Mutations in an antibody Fv against a bacterial DUF488 domain-containing protein

The starting design was an antibody Fv that sat across several loops and a helix of a bacterial DUF488 domain-containing protein, with its heavy chain (HC) making most of the contacts and its light chain (LC) the rest. All structures and mutational effects described here come from computational predictions assessed at the binding interface, and none was measured. Residues are numbered sequentially along each chain rather than by an antibody numbering scheme.

Target: MPVKTFQIGSPRGSREGLRIGAVRFLPRGVRKQDYARRDLFDVWFPVLAPSRKLLRALKNKDFTAAVRKSFFARYKKEMLASTDAKQAIELLARLGKRTDISVGCYCADEHMCHRSVLHALIRRAARKRM

Starting design: VH: EVQLEESGGGLVTPGGSLRLSCAASGYRSFFAELSWVRQTPEKRLEWVAFIFHGGSQTSYPDTVKGRFTISRDDAKNTLYLQMSSLQSEDTAMYYCTRNWFFDYEYWGRGTTLTVSS VL: QAVVTQESALTTSPGETVTLTCRSSTGAITDGNYINWVQEKPDHLFTGLIGANNERNAGVPVRFSGSLIGGKAALTITGAQTEDEAIYFCALGTTDYEVFGGGTKLTVL

Computed backbone of the complex, before any changes:
Amino acid sequence: MPVKTFQIGSPRGSREGLRIGAVRFLPRGVRKQDYARRDLFDVWFPVLAPSRKLLRALKNKDFTAAVRKSFFARYKKEMLASTDAKQAIELLARLGKRTDISVGCYCADEHMCHRSVLHALIRRAARKRM
Amino acid sequence: EVQLEESGGGLVTPGGSLRLSCAASGYRSFFAELSWVRQTPEKRLEWVAFIFHGGSQTSYPDTVKGRFTISRDDAKNTLYLQMSSLQSEDTAMYYCTRNWFFDYEYWGRGTTLTVSS
Amino acid sequence: QAVVTQESALTTSPGETVTLTCRSSTGAITDGNYINWVQEKPDHLFTGLIGANNERNAGVPVRFSGSLIGGKAALTITGAQTEDEAIYFCALGTTDYEVFGGGTKLTVL
């Protein structure tokens, strides 16, 4: 598997490579020069994060299976409707064949977080490369 | 409706320790982010601690770093602030707040800490 | 670290439009910053009005609006009412820290 996932702030695993933070908001109260040292990420990459509007729609809602399914569908739609996001996904898919990289967000459980959808989109792009 | 209620404030001598609690109700957000904010006797508001959803990251201003620890117990829907090495400058009304990233939409009623010899 | 400055006091009358401002010592406030507006009423009753520069929180009357104008953050109350008499704080969020302004005491006479 050329591209891995991670939780921001978790200890670095083997062969994670470059940690790409696919999050809308930077860590609060952490200096930029400390991001890598504190195991947060190496690159902030908000083009692959949910929009502010999509994140606000989760405000004050229980994150039930129905809400999560809707959120993941809308996140996927945002990524596929954006030329910049599609180009970034294609880039990561091709880079992942050449070097170790990983994509991450704040959530502990990958299956509760958009990084699982993003990971699937990158894997699909890697399989379709000619 | 989100409701937040702080407790555990009181009178402490300099160098002392105290633990504040915040009972939260009316929310079940998996992504709930929480903070402690204090209002000094001079009416200034100061951020003192932040905890990200999932408990993966906490942050503090330099004025309290190393002395204050924020934590959460999701099973009890409770936020904590453990404070040590308290000084007179820590005298304030302490509020817990519910954040969605950087907003401060919901506030508790506050609990008073007085640090005096 | 930034110092965030607000008017110390403003007086308005019912039905008038009033604008409270918030500025940073480190430079212009831009949409890369996160401005919140918080209202304090008597008995330490705090309510968040505006988040993310211009997004009204649930239940906040439409007469309250937030904006970024000329490198400052602004809270505008269009058609002020007597119950709007309160202290208003802005909070400037950056990646390194969170800073509150000193608060503006609004009197509605």
């Amino acid at each position: 598997m050329p591209v891995k996932t991670f939780q921001i702030g978790s200890p670095r695993g083997s062969r994670e490579g470059l940690r790409i933070g696919a999050v809308r908001f930077l860590p609060r109260g952490v200096r930029k020069q400390d991001y890598a040292r504190r195991d947060l990420f190496d690159v902030w990459f908000p083009v692959l994060a949910p929009s502010r509007k999509l994140l606000r729609a989760l405000k004050n809602k229980d994150f039930t299976a129905a809400v999560r399914k809707s959120f993941f569908a809308r996140y996927k739609k945002e990524m596929l409707a954006s030329t910049d996001a599609k180009q970034a996904i294609e880039l990561l898919a091709r880079l992942g064949k050449r070097t170790d990289i990983s994509v991450g967000c704040y959530c502990a459980d990958e299956h509760m977080c958009h990084r699982s959808v993003l990971h699937a989109l990158i894997r699909r792009a890697a399989r379709k490369r000619m | 409706e989100v409701q937040l209620e702080e407790s555990g404030g009181g009178l402490v001598t300099p160098g002392g320790s105290l633990r504040l609690s915040c009972a939260a109700s009316g929310y079940r957000s998996f992504f709930a982010e929480l903070s402690w904010v204090r209002q000094t006797p001079e009416k200034r508001l100061e951020w003192v601690a932040f905890i990200f959803h999932g408990g993966s990251q906490t942050s503090y201003p330099d004025t309290v770093k190393g002395r204050f620890t924020i934590s959460r117990d999701d099973a009890k829907n409770t936020l904590y602030l453990q404070m040590s090495s308290l000084q007179s400058e820590d005298t304030a009304m302490y509020y817990c707040t519910r954040n969605w990233f950087f907003d401060y939409e919901y506030w508790g009623r506050g609990t008073t800490l007085t640090v005096s010899s | 670290q930034a110092v965030v400055t607000q008017e110390s006091a403003l007086t308005t009358s019912p039905g008038e439009t009033v604008t409270l401002t918030c500025r940073s010592s480190t430079g212009a406030i831009t949409d890369g910053n996160y401005i919140n507006w918080v209202q304090e009423k008597p008995d330490h009753l705090f309510t968040g009005l505006i988040g993310a520069n211009n997004e009204r929180n649930a239940g906040v009357p439409v007469r309250f609006s937030g904006s970024l104008i000329g490198g400052k953050a602004a809270l505008t109350i269009t058609g002020a009412q007597t119950e709007d008499e309160a202290i208003y704080f802005c909070a400037l969020g950056t990646t390194d820290y969170e800073v509150f302004g000193g608060g503006t005491k609004l009197t509605v006479l």

The target loop from F25 to V30 lay at the center of the site. Target R28 was surrounded by HC F50, F102 and Y104 and formed a salt bridge with LC E98, while the backbone of LC T95 hydrogen-bonded to that of target G29 and V30. In CDR-H3, HC W100 and F101 covered the helix bearing target L55 and L58, and HC D103 and E105 paired with target K59. HC F30 and F31 met target F63, and CDR-H2 rested against target P27, L40 and Y106. Each mutant was built on and compared with the template, meaning the best design up to that point.

HC Q57N, in CDR-H2, was predicted to be neutral. The glutamine had packed against target L40, whereas the shorter asparagine hydrogen-bonded to the backbone of target I8. One contact apparently made up for the other, and the starting design remained the template.

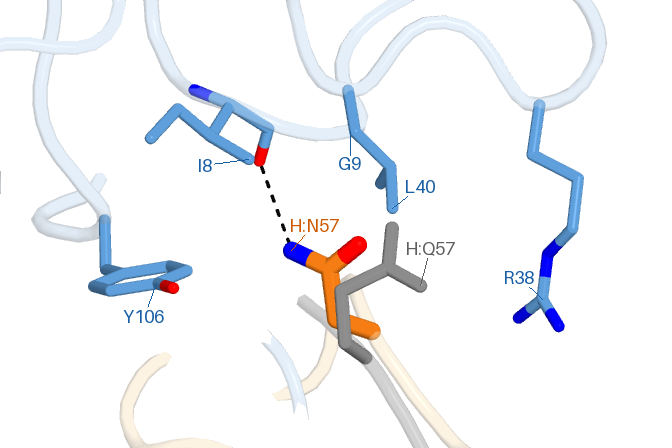
HC Q57N near target I8, G9, R38, L40 and Y106, with the old side chain in gray, the new one in orange and target residues in blue. The close-ups each come from a single predicted structure, whose polar contacts are dashed; a bond that most other predictions lack is treated as absent in the text.

In CDR-H3, HC F102M was predicted to be neutral. Phenylalanine had lain against target F25 and R28, and methionine kept only the contact with F25. A flexible hydrophobic side chain seemed an adequate substitute for the ring, but the mutation was not adopted at this point.

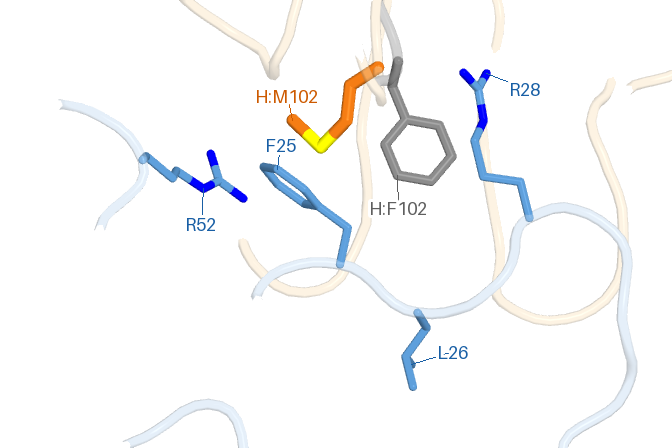
HC F102M beside target F25, L26, R28 and R52.

HC Q57T was predicted to be strongly beneficial. Threonine exchanged the packing on target L40 for a hydrogen bond to the backbone of target I8. Its neighbors also engaged: HC H53 packed on target C107, the backbone of HC G54 hydrogen-bonded to target Q7, and HC S56 met target G9. Asparagine had made the same bond to I8 without benefit, so that bond alone is an unlikely explanation. The compact, beta-branched threonine may have settled the whole of CDR-H2 against the target. This mutant became the template.

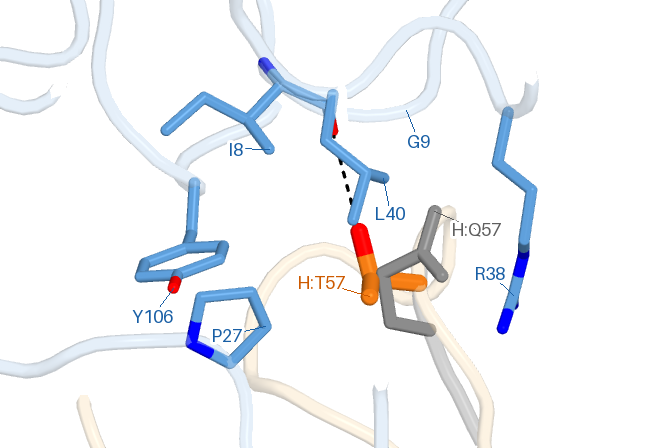
HC Q57T with target I8, G9, P27, R38, L40 and Y106.

The CDR-H1 mutation HC S29Q was predicted to be neutral. Serine had only grazed target K61, and the longer glutamine found no lasting partner. With so little at stake at this peripheral position, the template was unchanged.

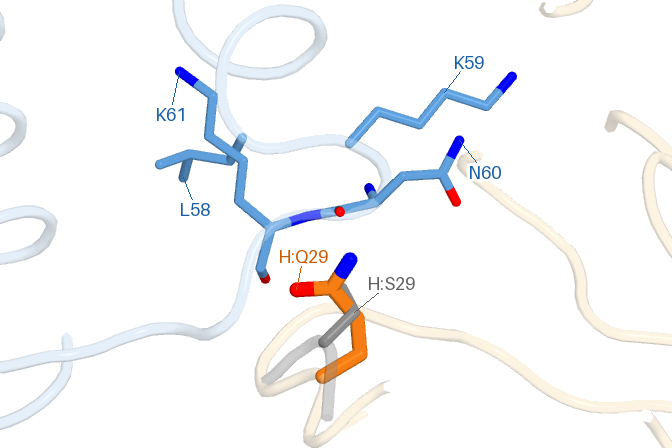
HC S29Q and target L58, K59, N60 and K61.

Together, HC R98N and HC F101M in CDR-H3 were predicted to be strongly deleterious. The arginine's hydrogen bond to target N60 disappeared, and asparagine made no stable contact in its place. Methionine still packed on target F25 and L55, as phenylalanine had. Elsewhere, HC W100 lost its packing on target L58 and HC Y104 its packing on target R28, although HC D103 gained a salt bridge with target R56. These shifts suggest that CDR-H3 as a whole fitted less well, but the effect could not be assigned to either mutation. Both were discarded.

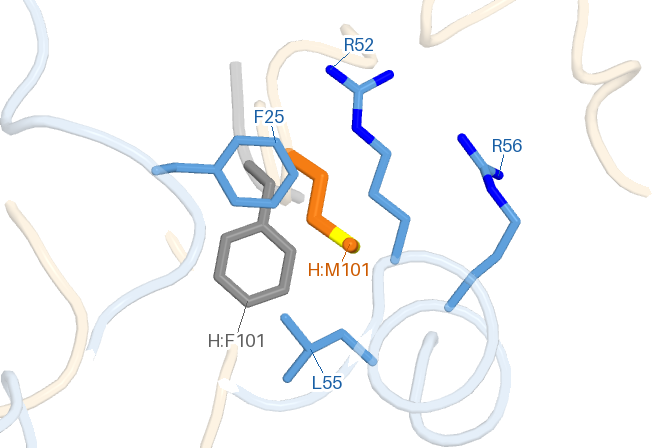
HC F101M among target F25, R52, L55 and R56.

HC Y106M, at the end of CDR-H3, was predicted to be neutral. The tyrosine had made only marginal contact with target N60, and methionine had no consistent contact at all. The ring probably contributed little to the interface, and the template stayed as it was.

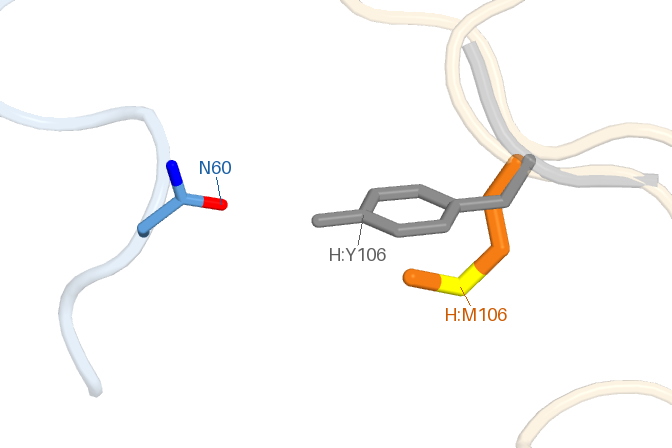
HC Y106M near target N60.

Shortening an acidic side chain in CDR-H1 with HC E33D was predicted to be beneficial. Neither glutamate nor aspartate made a steady contact with the target. Nearby, HC T57 gained packing on target L40 while HC H53 lost its contact with target C107, an exchange that does not clearly explain the result. The effect may have been indirect, through the way the binder's loops fitted together. HC E33D joined HC Q57T in the template.

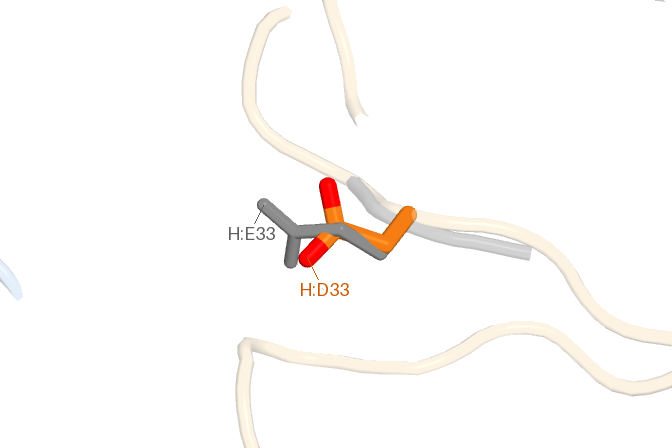
HC E33D, with no target residue close enough to be drawn.

HC F52D, in CDR-H2, was predicted to be neutral. The phenylalanine had packed on target P27, R28 and Y106, whereas aspartate only brushed target Y106. HC S56 also lost its packing on target Q7, and HC T57 lost its bond to target I8 and its packing on target Y106. In return, HC H53 regained target C107 and HC N99 hydrogen-bonded to target R28. These gains may have offset the losses, though the contacts alone would have suggested a cost. The template kept its phenylalanine.

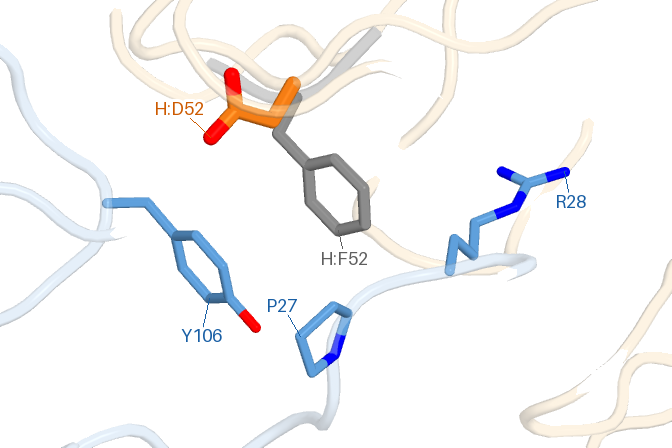
HC F52D facing target P27, R28 and Y106.

In CDR-L2, LC N57S was predicted to be neutral. The asparagine's hydrogen bond to target K59 was lost with the shorter serine, as was the packing of HC S56 on target Q7. That lysine also had acidic partners in CDR-H3, which may have made the hydrogen bond dispensable. The mutation was not retained.

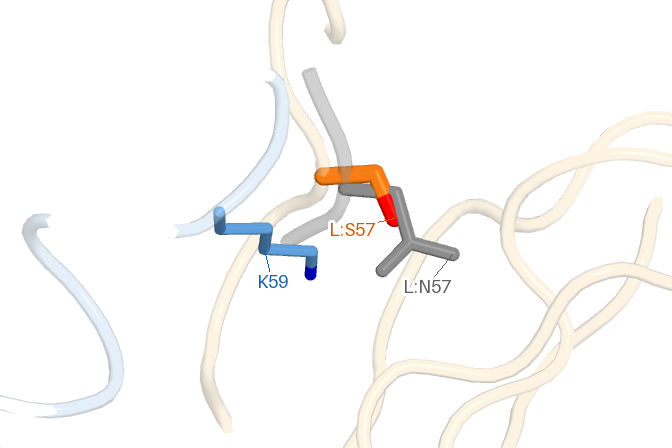
LC N57S next to target K59.

Combining HC S59V in CDR-H2 with LC N36D in CDR-L1 was predicted to be deleterious. The serine had hydrogen-bonded to the backbone of target R28 and packed on target G29. Valine, which has no hydroxyl, packed on target G29 and V30 without that bond. LC position 36 stayed at the fringe of target R28 as either residue. HC W47, F52 and S56 lost their packing on target G29, R28 and Q7, respectively, while the binder's own arginine, HC R28, gained a salt bridge with target D62. A looser hold on the central loop is a plausible cause, but neither mutation was tested alone, and both were dropped.

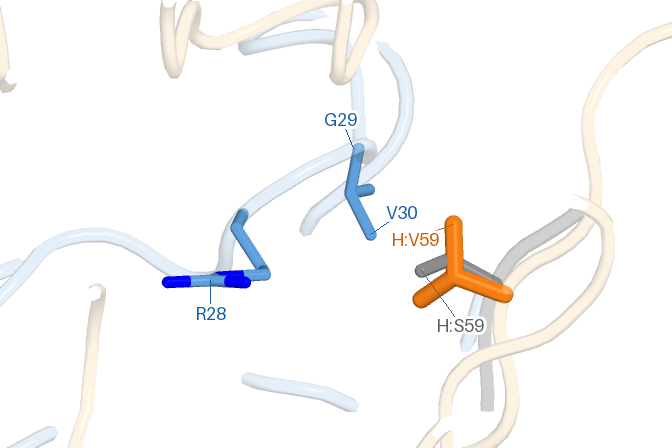
HC S59V against target R28, G29 and V30.

HC D103W, in CDR-H3, was predicted to be neutral. It replaced a salt bridge to target K59 with aromatic packing on target F25. HC E105 gained packing on the lysine, HC F31 shifted from target F63 and C107 toward target L55, and HC W47 lost target G29. The new hydrophobic contact seemed to balance what was given up, and the template kept aspartate.

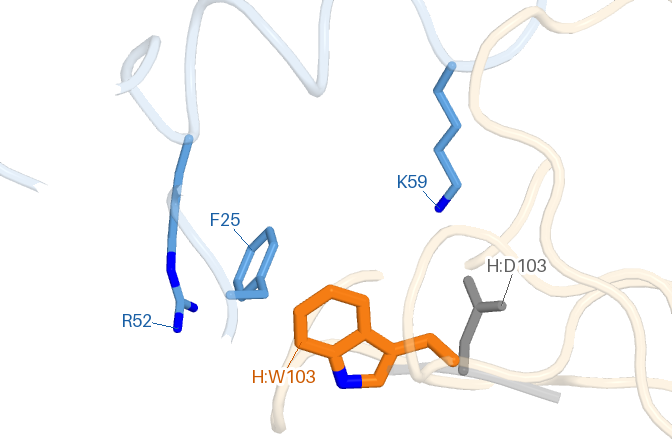
HC D103W with target F25, R52 and K59.

The pair HC W100I in CDR-H3 and LC T95D in CDR-L3 was predicted to be deleterious. Tryptophan had spanned target L55, L58 and K59, but the smaller isoleucine reached only K59. The LC aspartate formed a salt bridge with target K32 and kept the backbone bond to target V30, while giving up threonine's packing on target L26 and the backbone bond to target G29. HC F101 and Y104 also lost their hydrogen bonds to target R28, and HC E105 gained one to target N60. The new polar contacts apparently could not replace the lost leucine packing and central hydrogen bonds. The share of each mutation remained unknown, and neither was kept.

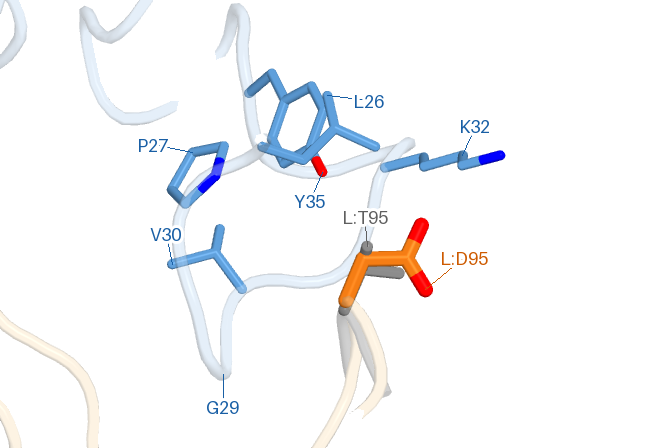
LC T95D near target L26, P27, G29, V30, K32 and Y35.

HC F102M combined with LC E55D in CDR-L2 was predicted to be beneficial. In this template, HC F102 packed on target F25 and hydrogen-bonded through its backbone to target R28. Methionine preserved both and added packing on that arginine, although HC Y104 lost its hydrogen bond to it. LC E55 had formed salt bridges with target R52 and R56 and packed on R56, while the shorter aspartate kept only the R56 salt bridge. Since HC F102M alone had been neutral on an earlier template, the gain could reflect LC E55D, the pairing or the changed background, and the contacts did not settle which. Both mutations entered the template.

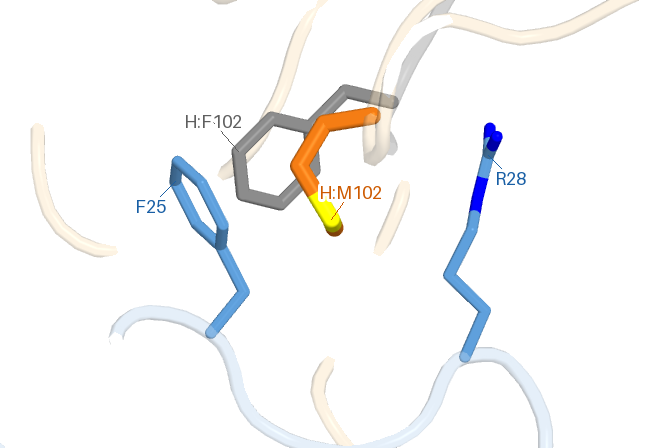
HC F102M beside target F25 and R28.

LC D96H, in CDR-L3, was predicted to be neutral. Aspartate and histidine both packed against target R31, and neither formed a salt bridge with it. The negative charge therefore seemed unimportant here, and the mutation was left out.

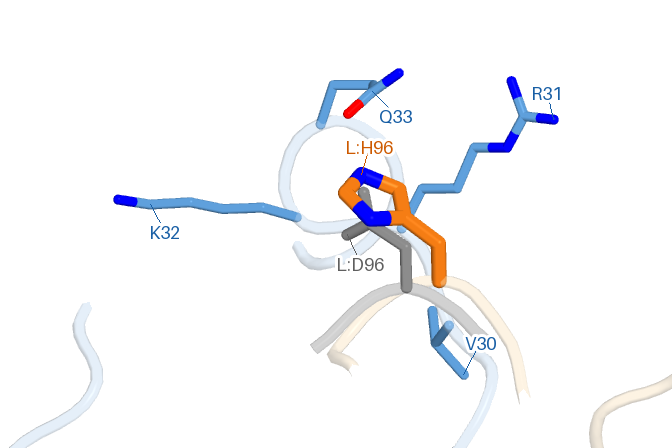
LC D96H with target V30, R31, K32 and Q33.

The best design overall carried HC E33D, HC Q57T, HC F102M and LC E55D. Its modelled interface was confident, and its predicted binding was much better than that of the starting design.

Final design: VH: EVQLEESGGGLVTPGGSLRLSCAASGYRSFFADLSWVRQTPEKRLEWVAFIFHGGSTTSYPDTVKGRFTISRDDAKNTLYLQMSSLQSEDTAMYYCTRNWFMDYEYWGRGTTLTVSS VL: QAVVTQESALTTSPGETVTLTCRSSTGAITDGNYINWVQEKPDHLFTGLIGANNDRNAGVPVRFSGSLIGGKAALTITGAQTEDEAIYFCALGTTDYEVFGGGTKLTVL

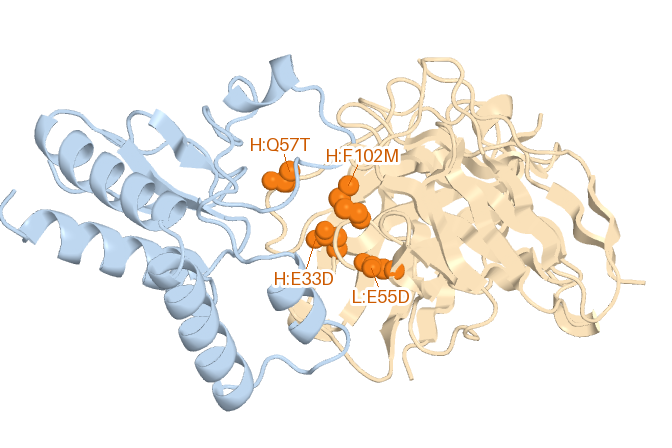
The whole final complex, with the target in pale blue, the binder in pale orange and the side chains that differ from the start as orange spheres.

For this target, the predictions favored a binder that enclosed target R28 and covered the hydrophobic surface of target F25, L55 and L58. That meant aromatic residues at HC W100 and F101, phenylalanine or methionine at HC position 102, a hydroxyl at HC S59 for the central loop's backbone, and an acid at LC E98 for the arginine. The clearest gain came from threonine at HC position 57, with CDR-H2 lying along target Q7 to G9. Aspartate was preferred to glutamate at HC position 33 and, together with HC M102, at LC position 55 opposite target R56. HC positions 29, 52, 103 and 106 and LC positions 57 and 96 each tolerated the replacement tried, so contacts with target K59 could be given up singly. The predictions argued against the pairs HC R98N with HC F101M, HC S59V with LC N36D, and HC W100I with LC T95D. Each weakened the contacts around target R28 and fared worse despite a new salt bridge elsewhere, so those positions are best left intact until tested separately.